# Shaping a nanobody against an SRPBCC domain-containing protein

The target is a bacterial SRPBCC domain-containing protein.

Target sequence: MTVGYQRIKGLREQGQRRSGEYEASKSRTLPVSLTKLYRAFSQPRLQSQWLPDVTLAVRSATPNKYIHITWEDGTSVDAGFTSKARSKAQVAVQHRKLQSKEAANRMKQYWTERLDALAEMLAPGGNGKS

Starting nanobody, numbered sequentially rather than by an antibody scheme: QVQLVESGGGLVQAGASLRLSCAASGSTSYYGNGEFGWYRQAPGKQRELVAAIYVGNDITNYADSVKGRFTISRDRAKNMVYLQMNSLKPEDTAVYYCNFYGTGGPYKADSWGQGTQVTVSS

All structures and effects on binding here are computed, not measured.

## 1. Positions 101 and 110

Within the binder, changing Y to R at position 101 and D to E at position 110 greatly decreases predicted affinity. In the starting design, our incumbent, Y101 of the CDR3 loop rests against target P44 and R45 and hydrogen-bonds to S48, while binder D110 forms a salt bridge with R45. The mutant has no reliable pose, perhaps because the new arginine repels target R45.

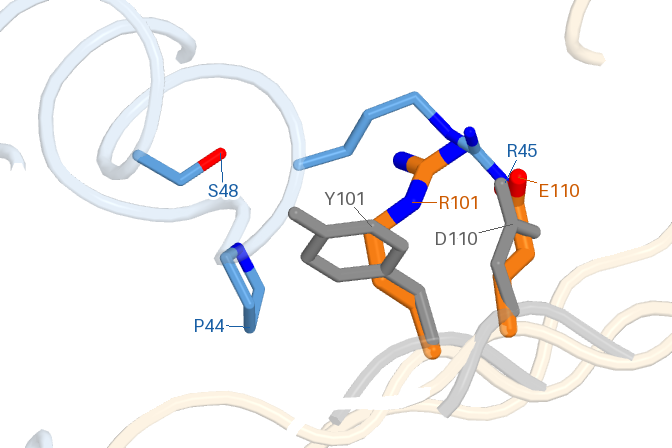
Y to R at position 101 and D to E at position 110, overlaid on the incumbent's pose, with old side chains gray, new ones orange, and target P44, R45 and S48 blue. Each close-up shows one of several predicted models, with close polar atoms joined by dashes; some don't hold up in repeat predictions, and the text doesn't count them.

## 2. Positions 34, 54 and 101

Against the target, G to A at position 34, Y to D at position 54 and Y to L at position 101 make for a far worse predicted binder. Binder G34, in CDR1, only grazes target P44. Y54, in CDR2, lies against target P44 and V58 and hydrogen-bonds to the V58 backbone. Removing two aromatic rings from around the proline may explain why no convincing complex emerges.

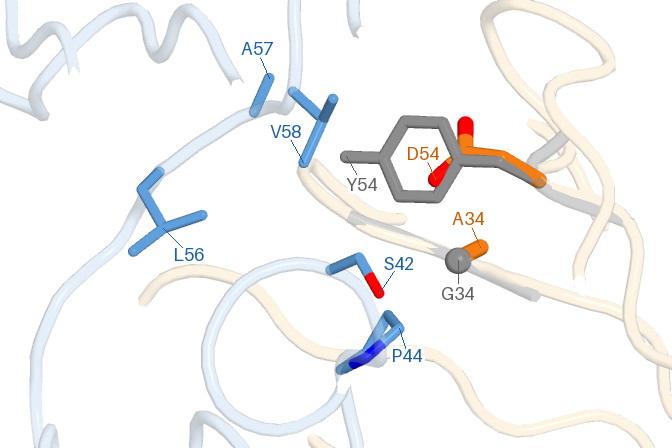
Y to D at position 54 and G to A at position 34, overlaid near target P44 and V58.

## 3. Positions 35, 54 and 101

The mutant with E to N at position 35, Y to W at position 54 and Y to N at position 101 is predicted to bind far worse than the incumbent. E35 of CDR1 originally sits against target Q43 and P44. Tryptophan keeps position 54 aromatic but lacks tyrosine's hydroxyl. With three contacts to P44 altered and the new pose uncertain, we cannot assign blame.

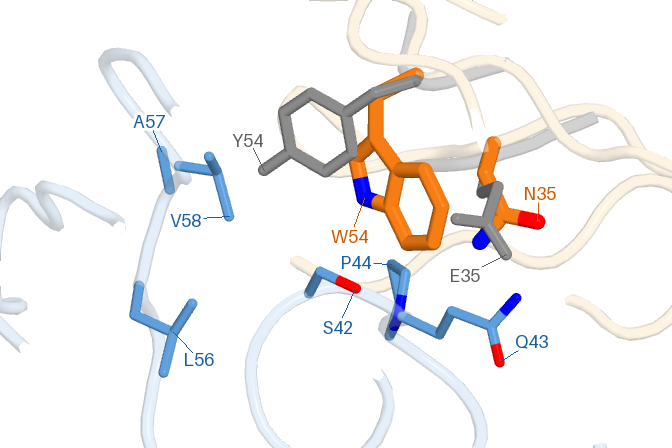
Y to W at position 54 and E to N at position 35, overlaid near target Q43, P44 and V58.

## 4. Positions 101 and 110

Y to W at position 101 with D to G at position 110 appears to impair modelled binding severely. Glycine cannot supply the salt bridge to target R45, and tryptophan may not reproduce the hydrogen bond to target S48. Either could explain the lack of a dependable pose.

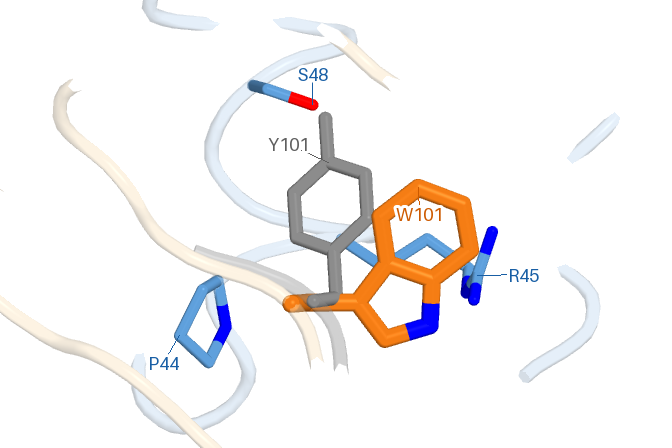
Y to W at position 101, overlaid near target P44, R45 and S48.

## 5. Positions 34, 35 and 101

Changing G to Y at position 34, E to P at position 35 and Y to E at position 101 sharply decreases computed affinity. All three original residues border target P44, and the mutant cannot be placed reliably. Glutamate might suit target R45 in charge, but the lost ring, added bulk or proline's rigid backbone plausibly outweighs that.

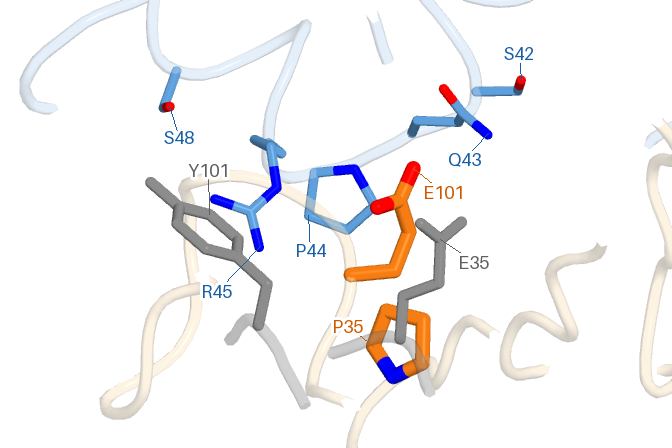
Y to E at position 101 and E to P at position 35, overlaid near target Q43, P44 and R45.

## 6. Positions 33, 52 and 57

N to V at position 33, A to Q at position 52 and N to Y at position 57 make for a much worse predicted binder. N33 of CDR1 nestles against target P44 and L56 and hydrogen-bonds to Q47. In CDR2, N57 bonds to the backbone of target V58 and R59, while A52 has no consistent contact. The pose becomes uncertain, possibly because both asparagine amides are gone.

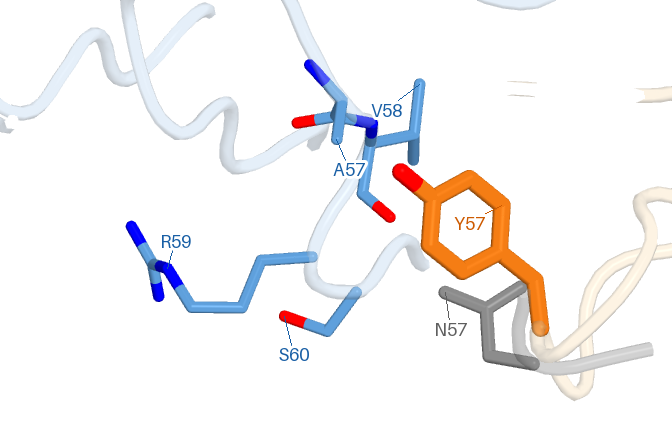
N to Y at position 57, overlaid near target V58 and R59.

## 7. Positions 59, 99 and 101

The mutant with I to Y at position 59, N to D at position 99 and Y to H at position 101 is expected to bind far worse than the incumbent. I59 of CDR2 leans on target S60 and A61, and N99 of CDR3 hydrogen-bonds to target R45. Aspartate looks a natural partner for arginine, but without a trustworthy pose we cannot separate its effect from the others.

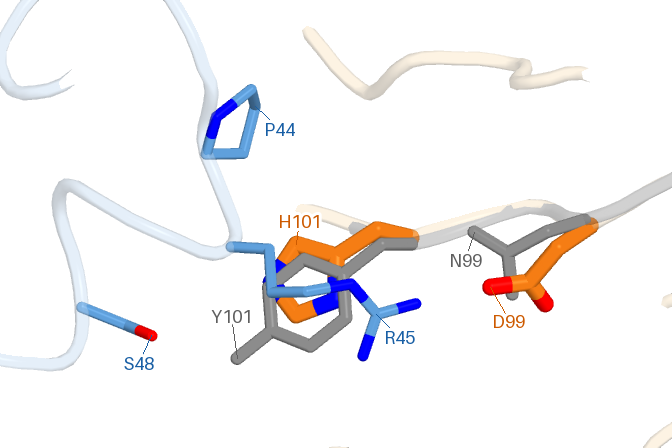
Y to H at position 101 and N to D at position 99, overlaid near target P44, R45 and S48.

## 8. Positions 33 and 99

N to S at position 33 with N to Y at position 99 appears to impair predicted binding greatly. No clear binding mode remains. Serine may be too short to reach target Q47 as N33 does, and tyrosine may be too bulky to replace N99 beside target R45.

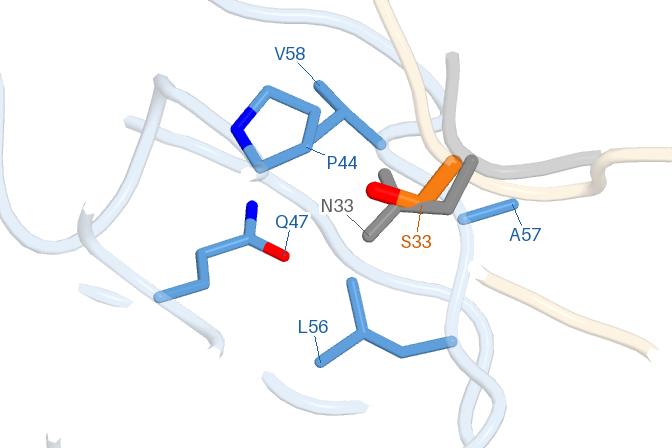
N to S at position 33, overlaid near target P44, Q47 and L56.

## 9. Positions 54, 61 and 105

Changing Y to R at position 54, N to S at position 61 and G to L at position 105 greatly decreases modelled affinity. N61 of CDR2 only brushes target R39, S42 and Q43, while G105 of CDR3 hydrogen-bonds through its backbone to target T55. The mutant's placement is unresolved. Losing Y54's ring against target P44 and V58 is one plausible cause.

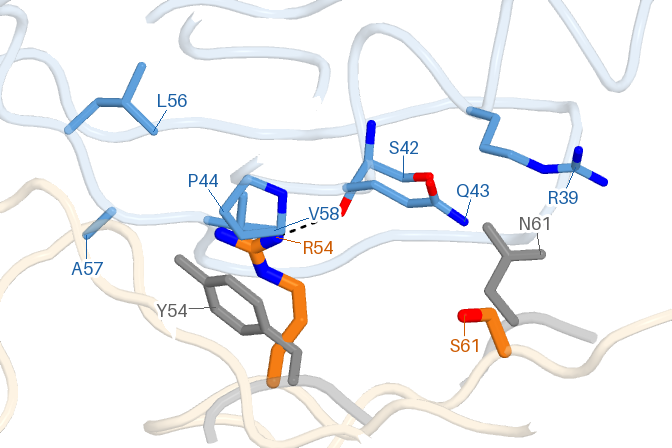
Y to R at position 54 and N to S at position 61, with target R39, S42, P44 and V58.

## 10. Positions 33, 59 and 110

N to D at position 33, I to V at position 59 and D to K at position 110 make for a far worse predicted binder. The first two alter partners of target Q47, S60 and A61. The third replaces the acid paired with target R45 by a positive charge, suggesting repulsion, although no credible pose confirms it.

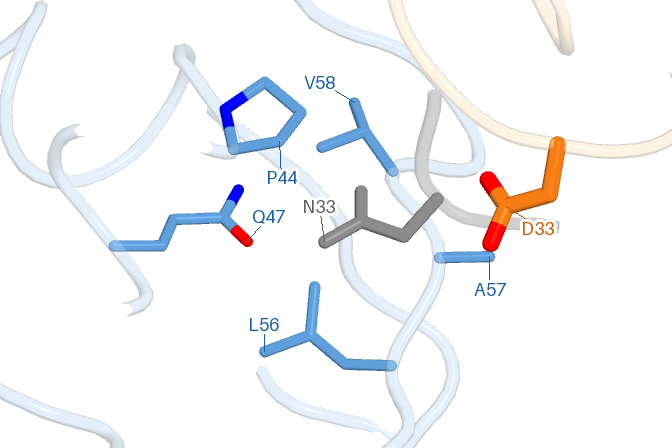
N to D at position 33, overlaid near target P44, Q47 and L56.

## 11. Positions 34, 35 and 101

The mutant with G to E at position 34, E to M at position 35 and Y to N at position 101 is predicted to bind far worse than the incumbent, still the starting design. Again three neighbours of target P44 change and the pose is unreliable. Asparagine is probably too small to cover target P44 and R45 while reaching S48.

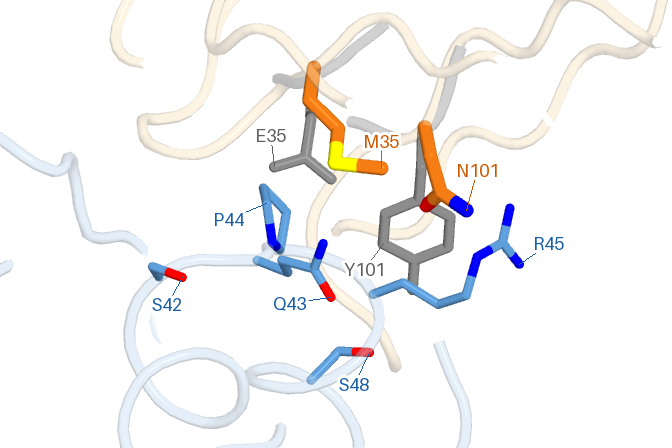
Y to N at position 101 and E to M at position 35, overlaid near target Q43, P44, R45 and S48.

## 12. Positions 32 and 105

G to K at position 32 with G to L at position 105 appears to improve predicted binding, and this mutant becomes the incumbent. In CDR1, G32 grazes target A57, whereas K32 lightly touches T55, L56 and A57. Binder L105 only skims target T55, without glycine's backbone hydrogen bond. These contacts do not explain the gain. Still, tolerance of L105 here suggests that mutant 9 suffers mainly from its other substitutions.

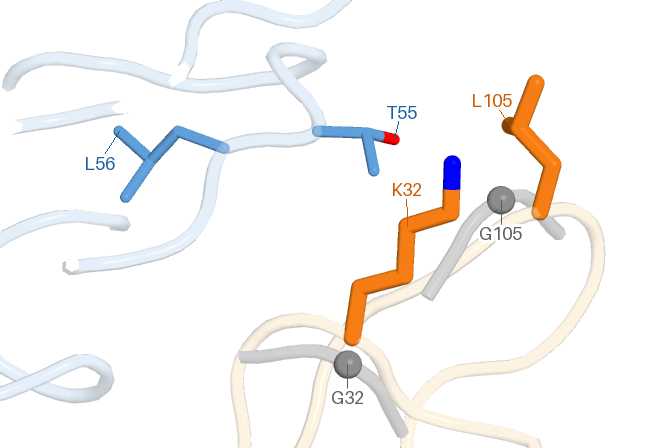
G to K at position 32 and G to L at position 105, with target T55 and L56.

## 13. Positions 54, 101 and 105

Changing Y to N at position 54, Y to L at position 101 and L to F at position 105 sharply decreases predicted affinity. Binder L105 has little contact to lose, so removing both tyrosines from target P44 is the likelier reason that, as with mutant 2, no firm pose emerges.

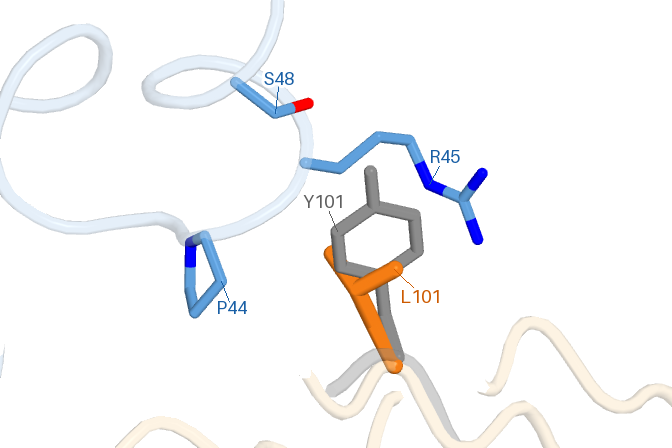
Y to L at position 101, overlaid near target P44, R45 and S48.

## 14. Positions 34, 59 and 105

G to A at position 34, I to L at position 59 and L to Y at position 105 make for a better predicted binder, and all three are carried forward. Like their predecessors, binder A34 and Y105 merely brush target P44 and T55, respectively. L59 keeps isoleucine's packing against target A61 but not S60. The contacts leave the improvement unexplained, though A34 now seems an unlikely culprit in mutant 2.

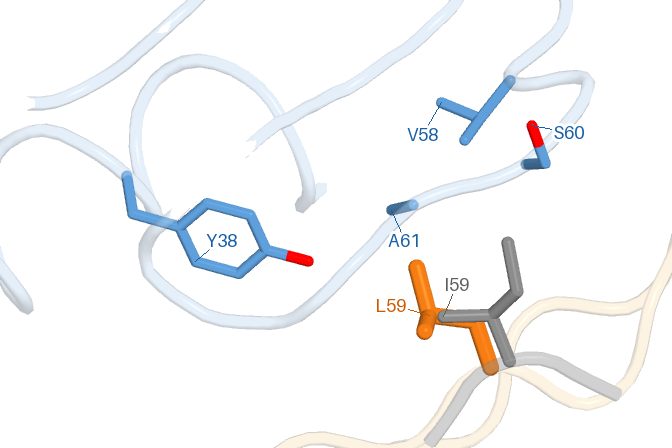
I to L at position 59, with target Y38, V58, S60 and A61.

## 15. Positions 61, 104 and 107

The mutant with N to S at position 61, G to K at position 104 and Y to T at position 107 is predicted to bind better than the incumbent and replaces it. Binder N61 by now hydrogen-bonds to target S42, whereas S61 only grazes Q43. In CDR3, position 104 still just touches target T55, and position 107 still lacks a consistent contact.

Elsewhere, binder Y105 settles against target D53 and V54 and gains a backbone hydrogen bond to T55, while binder N57 loses its bond to the target's V58 backbone. A better-seated CDR3 may outweigh the losses, but no single substitution can take the credit.

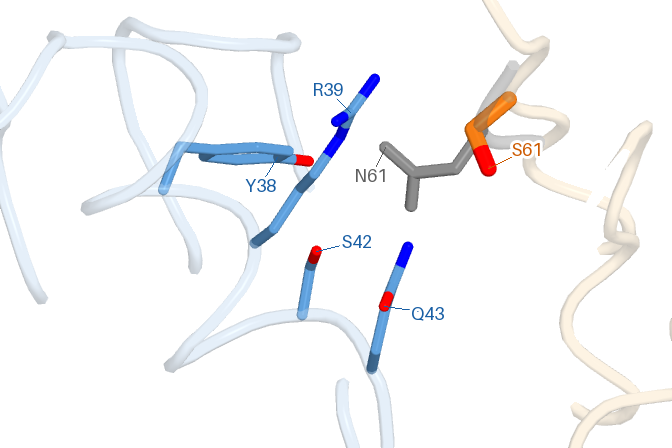
N to S at position 61, with target Y38, R39, S42 and Q43.

## What this target wants from a binder

Mutant 15 is the best design overall, with a confidently modelled interface and far better predicted binding than the start. It carries K32, A34, L59, S61, K104, Y105 and T107.

Final sequence: QVQLVESGGGLVQAGASLRLSCAASGSTSYYKNAEFGWYRQAPGKQRELVAAIYVGNDLTSYADSVKGRFTISRDRAKNMVYLQMNSLKPEDTAVYYCNFYGTKYPTKADSWGQGTQVTVSS

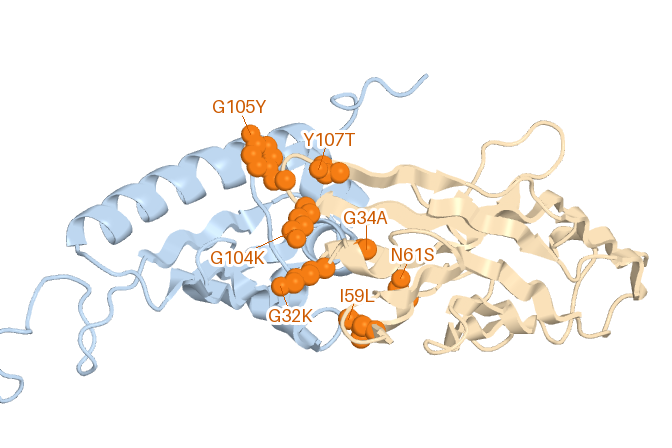
The final complex, with the target pale blue, the binder pale orange and side chains that differ from the start as orange spheres.

The predictions favor preserving the binder's cluster around target P44 and R45. Y54 and Y101 offer rings to the proline, plus hydrogen bonds to the target's V58 backbone and S48, respectively. Binder N33 supplies an amide for Q47, and binder E35 lies along Q43 and P44. Target R45 receives an amide from N99 and a carboxylate from D110. Every mutant altering any of these six fares far worse in prediction, although none is altered alone, so their individual importance remains an inference.

The predicted gains come from combined substitutions around this cluster. They leave an aliphatic L59, which ends up against target P63, and an aromatic Y105 along the target's D53 to T55 loop. The predictions favor exploring such edges while avoiding replacement of the central tyrosines, even by other aromatics, loss of the cluster's polar partners, or positive charge beside target R45.